Client: How does a small helical binder grip a surface that mixes aromatic rings with charged and polar groups? My target is a bacterial manganese superoxide dismutase.

Target sequence: MTYQLPELGYAYDALEPYFDKETMEIHHSKHHQAYVNNSNALLEKHPELLEKCPGALLKDLTQVPAEKRTAVRNNLGGHVNHTLFWKGLKTGTTLQGALKDAIIRDFGSVEAFQAEFEQAAATRFGSGWAWLVLEEGKLAVVSTANQDSPIMGKDVAGVSGYPIFTLDVWEHAYYLHYQNRRPDYIKAFWNVVNWDEASRRFEEKQAGCGCTK

Starting binder, a 66-residue minibinder: MSEVEEEREQITQNYEQEEGFLDDIARYIARRNPPKEAQIKLYNLEQHRKRVEEEHEEQIRRLEEQ

Predicted structure:
Amino acid sequence: MTYQLPELGYAYDALEPYFDKETMEIHHSKHHQAYVNNSNALLEKHPELLEKCPGALLKDLTQVPAEKRTAVRNNLGGHVNHTLFWKGLKTGTTLQGALKDAIIRDFGSVEAFQAEFEQAAATRFGSGWAWLVLEEGKLAVVSTANQDSPIMGKDVAGVSGYPIFTLDVWEHAYYLHYQNRRPDYIKAFWNVVNWDEASRRFEEKQAGCGCTK
Amino acid sequence: MSEVEEEREQITQNYEQEEGFLDDIARYIARRNPPKEAQIKLYNLEQHRKRVEEEHEEQIRRLEEQ
Repeated sequence: MTYQLPELGYAYDALEPYFDKETMEIHHSKHHQAYVNNSNALLEKHPELLEKCPGALLKDLTQVPAEKRTAVRNNLGGHVNHTLFWKGLKTGTTLQGALKDAIIRDFGSVEAFQAEFEQAAATRFGSGWAWLVLEEGKLAVVSTANQDSPIMGKDVAGVSGYPIFTLDVWEHAYYLHYQNRRPDYIKAFWNVVNWDEASRRFEEKQAGCGCTK
Repeated sequence: MSEVEEEREQITQNYEQEEGFLDDIARYIARRNPPKEAQIKLYNLEQHRKRVEEEHEEQIRRLEEQ
């Protein structure tokens, strides 16, 4: 069994004018595919690891031979992060229901949440990700470097939590459309958050399922 | 020191991967734009690549100061 590039589930131009078609196509078909290919090559002689849920492997990288551990962290992290990212994108959805209530409870308002998220995304030095996570019933905003994920935990990624959604702030995610204007890209993100998927993940974690993917 | 060396390896691997992704973007620009527009966009991309390199060097510097 090998990892596969997940189908996007929508056309590459479905997020225009916010996330441009050309970026979506390159980012999914080339960049994410590279993470998949590299992960398969690294683990080809470890079929027992390939059978695990990718999130379970990322939660305990000591299962990976030491000489491959950093490369698996980077490439499998990239695969898992991008899989979550694509599913979290859709135009025309609305924040509502239990997730909205939890955001207001934990951040004070939707506006305060968005400001905190934008700050995390804008101030992430270098390449990385900004996240809305759920941990022990409380929502939080965190960021990670490179292809790290909150599912890796504090010892590896410096942060923890179950991902609700994420924004990729690697320069390749926005450079064609936004160049050096990361703040404009971050503002545009609110038009393409898939609030239905975010609510689904929030409610799924409330029901006890913790495996990403 | 082993932990510091592991972090340096991670930072360097991610920098090299981003350089490769910027190469993909450069090829896209060259193939999909008229020559004059492509020249301008590739110049701007090269300036951006220099900023990515500076960020990498800063990440290494911060690690070495720990």

Consultant: It has to cover the rings without stranding polar groups that give up water. All structures and binding changes here are computed, not measured. Each variant is compared with the template, the best design so far.

Client: Which way does affinity move with D to S at position 24?

Consultant: Downward, in the prediction. The binder's D24 lightly touches the target's K30 and H31, while serine makes no lasting contact. An acid probably suits that lysine's positive charge.

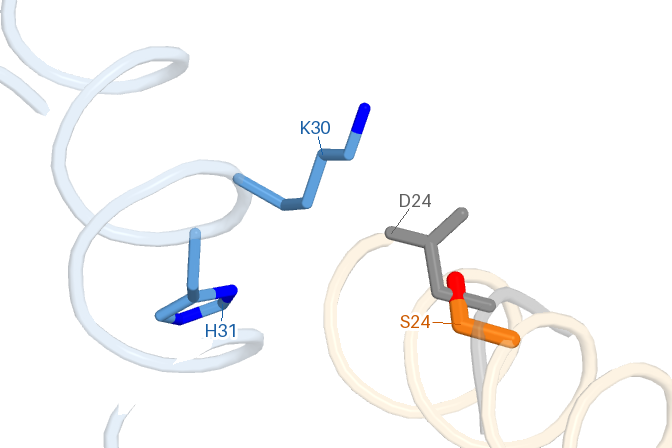
D to S at position 24 near target K30 and H31, with the old side chain gray, the new one orange and target residues blue. The close-ups each come from a single predicted structure, whose polar contacts are dashed; the text follows the consensus of the predictions, so the two can differ.

Client: Do Q to T at position 10, N to D at 14, E to H at 18 and N to S at 44 make a stronger partner?

Consultant: No, a weaker one is predicted. The original residues hydrogen-bond to the target's N74, D148, E171, H172 and Y175. The variant has no reliable docked position, so no single edit can be blamed.

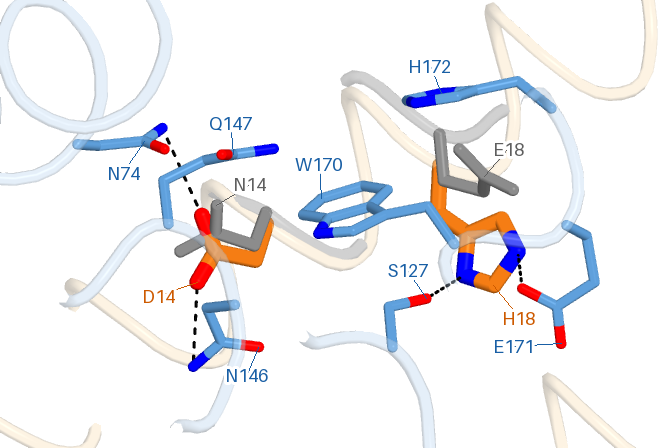
E to H at position 18 and N to D at 14, near target N74, W170 and H172.

Client: Does E to M at position 18 sacrifice binding strength?

Consultant: No, predicted strength improves, and this becomes the template. Glutamate hydrogen-bonds to the target's H172 and nearby backbone, whereas methionine rests against W170 and E171. Removing a charge beside the acidic E171 may outweigh the lost bonds in this setting.

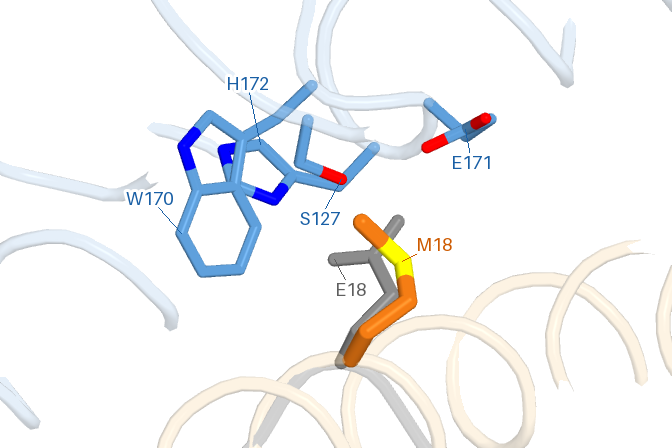
E to M at position 18, near target W170, E171 and H172.

Client: Does binding survive F to Y at position 21 with I to F at 25?

Consultant: No, it is predicted to weaken sharply. Tyrosine adds a hydrogen bond to the target's Y35, and phenylalanine reaches I26 and H31, but the binder's N14 loses its bond to target N74. The added bulk may shift the helix.

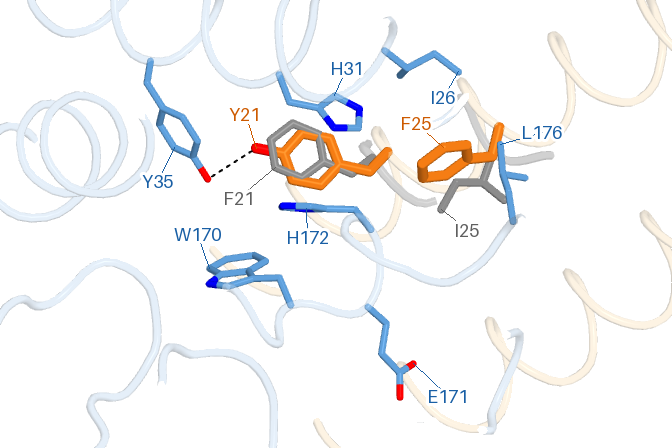
F to Y at position 21 and I to F at 25, near target I26, H31 and Y35.

Client: What's the binding outcome of L to F at position 22?

Consultant: A predicted reduction. Leucine has no persistent contact here, while the ring meets the target's E171, perhaps a poor partner for it. The binder's N14 again swaps target N74 for N146.

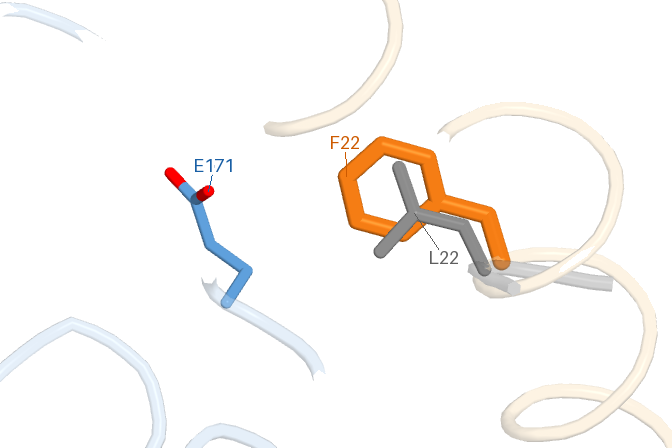
L to F at position 22, near target E171.

Client: What verdict would you give H to T at position 48?

Consultant: Favourable; computed binding goes up, and the edit is kept. Both residues lie against the target's E171 and Y175. The smaller threonine may allow closer seating, since the binder's M18 now reaches target H172.

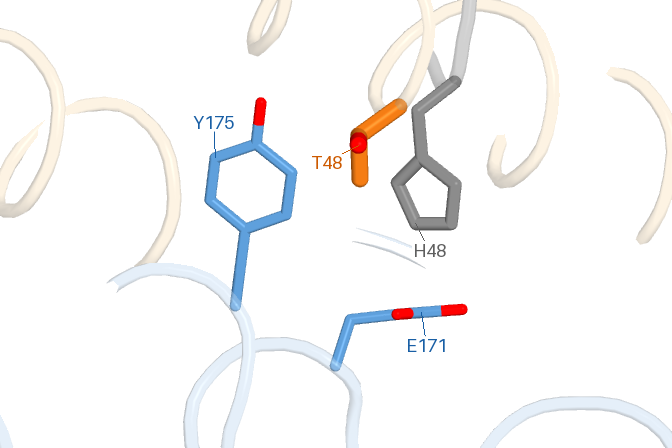
H to T at position 48, near target E171 and Y175.

Client: Where does affinity go with T to Y at position 48?

Consultant: Steeply downward, as modelled. Tyrosine gains a hydrogen bond to the target's E171, but the binder's M18 leaves E171 and H172, and its N14 releases N74. This spot seems to prefer something smaller than a ring.

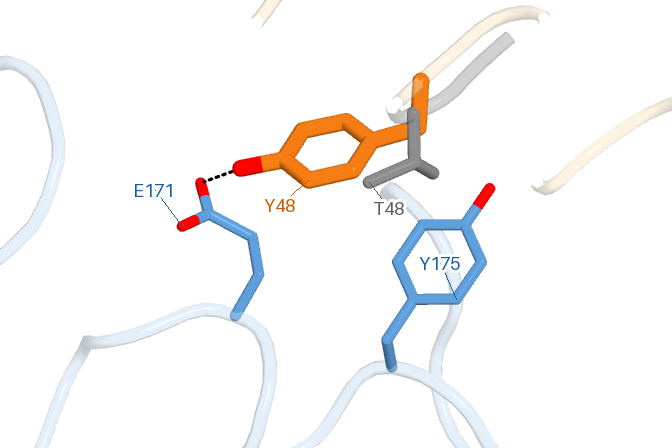
T to Y at position 48, near target E171 and Y175.

Client: Does R to Q at position 62 give the target a stronger partner?

Consultant: No, an equivalent one is expected, so the template stands. Arginine leans on the target's F125 and glutamine doesn't, which suggests this contact is dispensable.

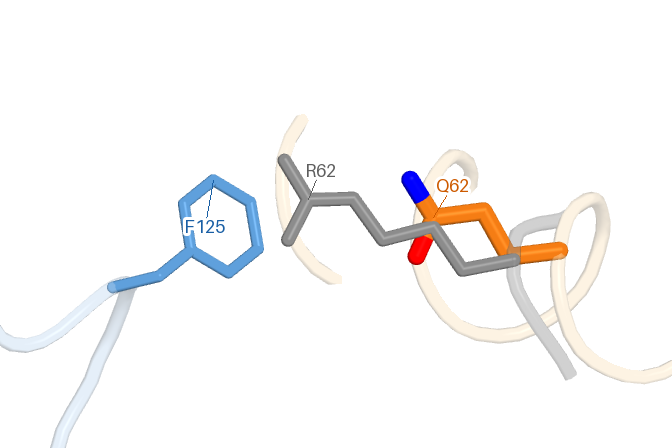
R to Q at position 62, near target F125.

Client: Do E to A at position 6, M to L at 18, K to L at 41 and N to Q at 44 sacrifice strength?

Consultant: Yes, heavily, by prediction. L18 keeps methionine's partners and A6 settles against the target's T70. However, position 44 loses its backbone hydrogen bond with target Y175, position 41 leaves that ring, and the binder's Q13 releases target N74. The edits' shares can't be separated.

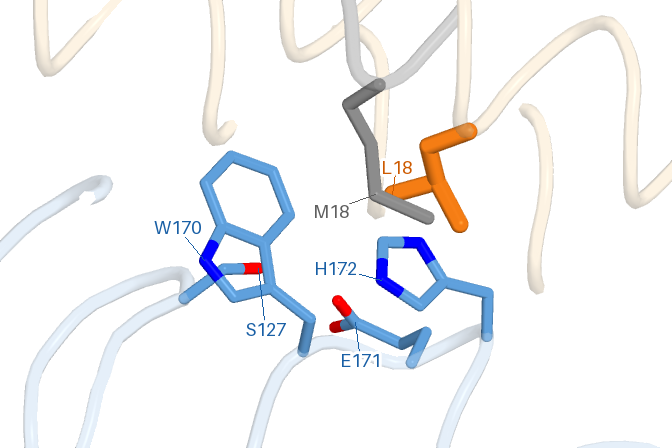
M to L at position 18, near target W170, E171 and H172.

Client: Does binding survive E to T at position 55 intact?

Consultant: Yes, predicted binding is about level, and the template stays. Both residues touch the target's F125. Threonine removes a like charge near target E171, without evident benefit.

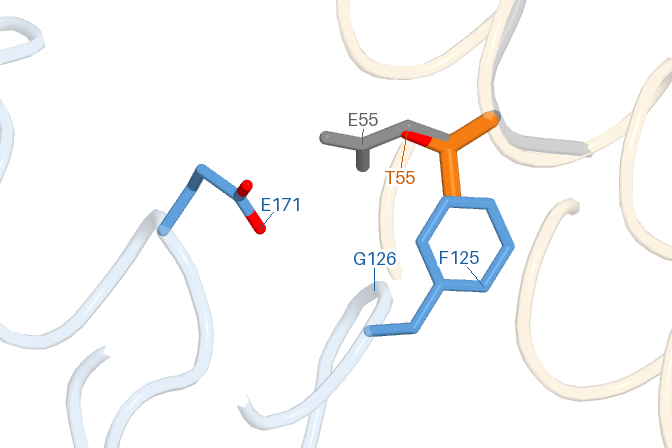
E to T at position 55, near target F125 and E171.

Client: What comes of D to L at position 24 with E to M at 58?

Consultant: A large predicted reduction, with no dependable binding arrangement. In the template, D24 hydrogen-bonds to the target's H31 and E58 touches F125. Losing the aspartate is a plausible cause, given the serine result, but it isn't isolated here.

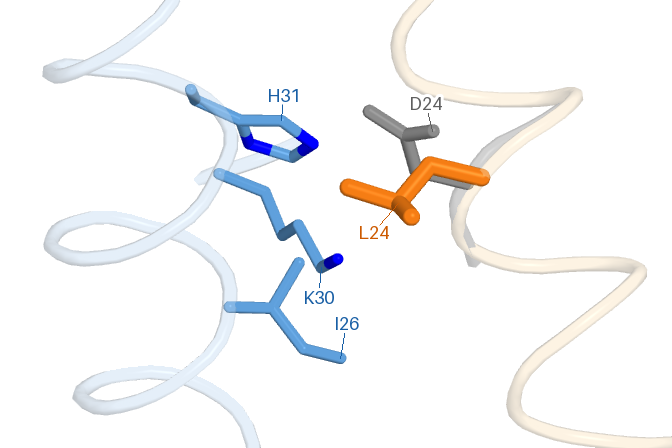
D to L at position 24, laid onto the template's pose near target K30 and H31.

Client: Your verdict on Q to M at position 17 with Y to V at 28?

Consultant: Favourable in the prediction, so both carry forward. Methionine keeps the target's Y35 and adds W170, a good match for a flexible nonpolar chain. Valine gives up I26 but retains E22 and L176. The binder's R32 also gains a salt bridge to target E22, and its T48 a hydrogen bond to N180. Either edit could be responsible.

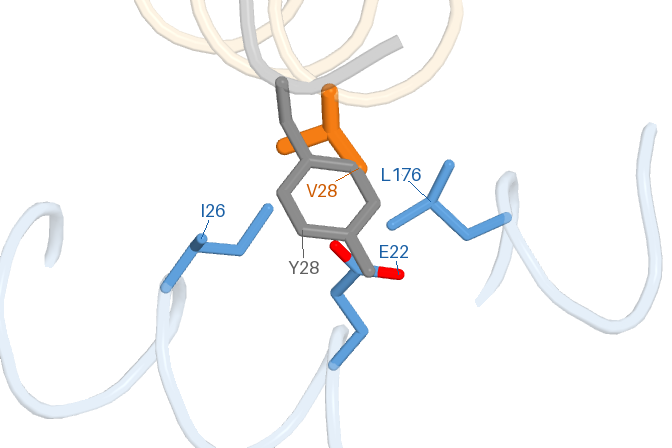
Y to V at position 28, near target E22, I26 and L176.

Client: Which direction does affinity take with F to L at position 21?

Consultant: Downward, as computed. Phenylalanine nestles among the target's H31, Y35, W170 and H172. Leucine picks up I26 but loses Y35 and W170, and the binder's Q13 releases target N74. The ring probably fills this aromatic cluster better.

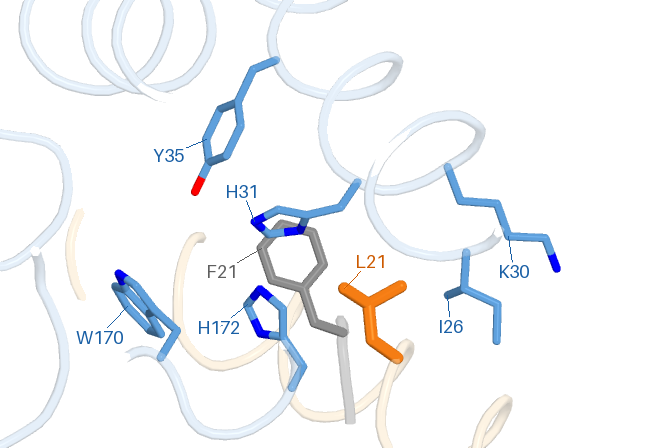
F to L at position 21, near target H31, Y35, W170 and H172.

Client: Do Q to N at position 10 and M to E at 18 make a stronger partner?

Consultant: Yes, a stronger one is predicted, and it becomes the template. The shorter N10 keeps the hydrogen bond to the target's N74, while E18 bonds to S127, H172 and the E171 backbone. Methionine won earlier, so either the changed surroundings now suit glutamate or N10 supplies the gain.

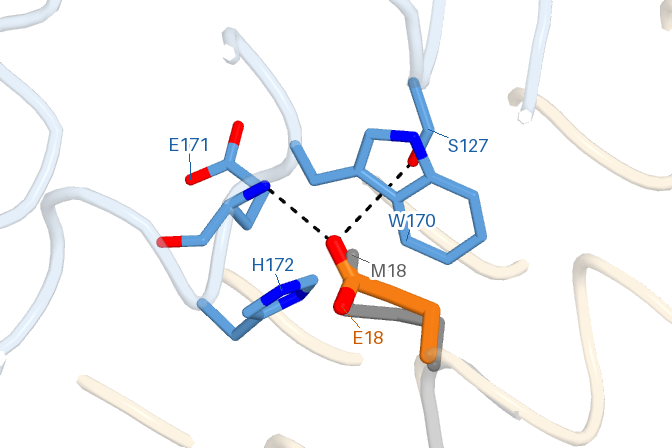
M to E at position 18, near target S127, E171 and H172.

Client: Is strength sacrificed by R to E at position 27, Q to K at 39, R to M at 49 and H to F at 56?

Consultant: No, modelled strength improves, and all are kept. None of the old residues holds a contact. E27 just grazes the target's K30, an opposite charge, and F56 brushes S127 and N146, while K39 and M49 stay clear. These contacts don't readily explain the gain.

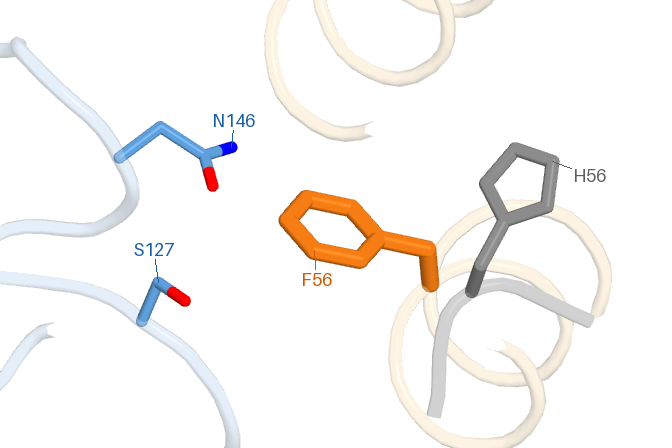
H to F at position 56, near target S127 and N146.

Client: Does binding come through R to K at position 8 and E to Q at 58 intact?

Consultant: Yes, it is predicted to hold level, leaving the template unchanged. Position 8 stays off the target, and glutamine touches target F125 as glutamate does, so that contact apparently needs no charge.

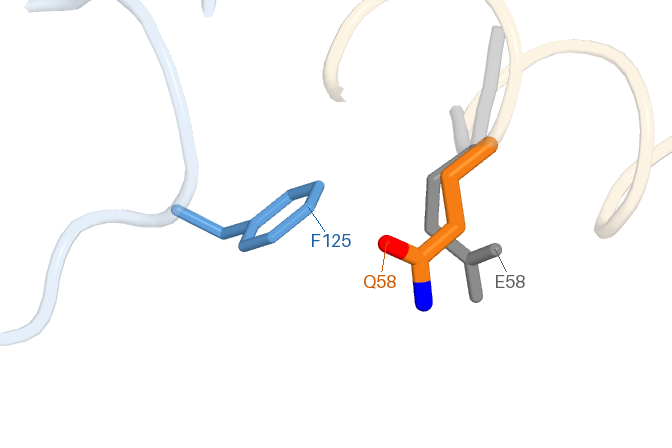
E to Q at position 58, near target F125.

Client: What's the outcome of I to N at position 11 with R to S at 62?

Consultant: A large predicted reduction. N11 gains a hydrogen bond to the target's N146, but S62 leaves F125, and the binder loses its D24 salt bridge to K30 and its Q59 bond to N146. Glutamine was tolerated at 62, which casts suspicion on N11, though serine might behave differently.

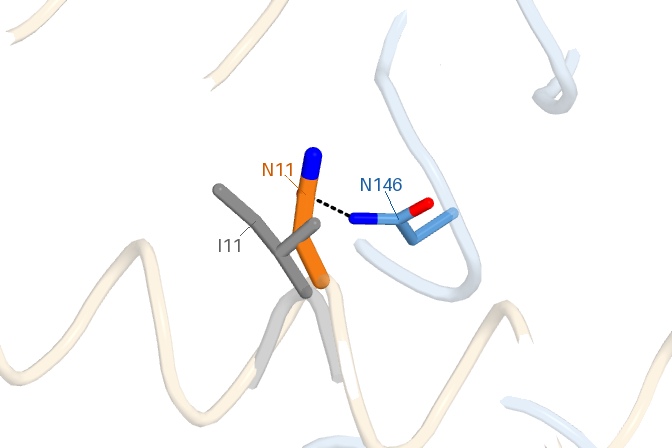
I to N at position 11, near target N146.

Client: Which design is best overall?

Consultant: The current template, predicted to bind far better than the start, with a confidently modelled interface. It carries the new residues N10, M17, E27, V28, K39, T48, M49 and F56, with E18 restored.

Final sequence: MSEVEEERENITQNYEMEEGFLDDIAEVIARRNPPKEAKIKLYNLEQTMKRVEEEFEEQIRRLEEQ

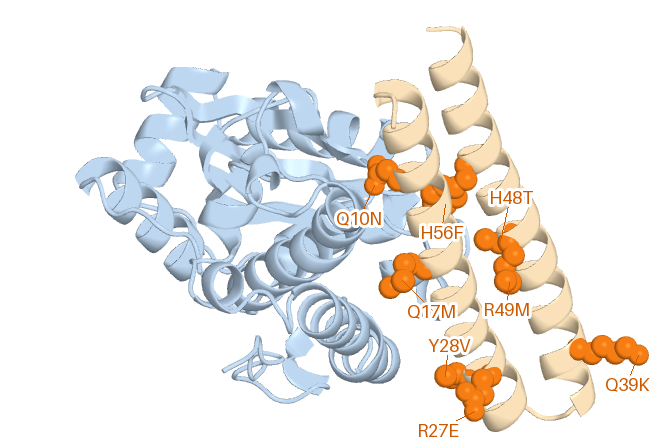
The final complex, with the target pale blue, the binder pale orange and side chains that differ from the start as orange spheres.

Client: So what does this target want from a binder?

Consultant: On the first helix, the predictions favor amides at 10, 13 and 14 bonding to the target's N74, phenylalanine at 21 among its aromatic rings, and aspartate at 24 beside K30 and H31. Position 18, against target W170 and H172, takes glutamate or methionine depending on context. M17 and V28 are favored as a pair.

On the second helix, they favor a small threonine at 48 beside target Y175, while the contacts with F125 from 55, 58 and 62 tolerate some change. They disfavor rings at 22 and 48, enlarging 21 and 25 together, and removing the acid at 24. A new hydrogen bond is no guarantee of better predicted binding, especially when existing ones to N74 are lost.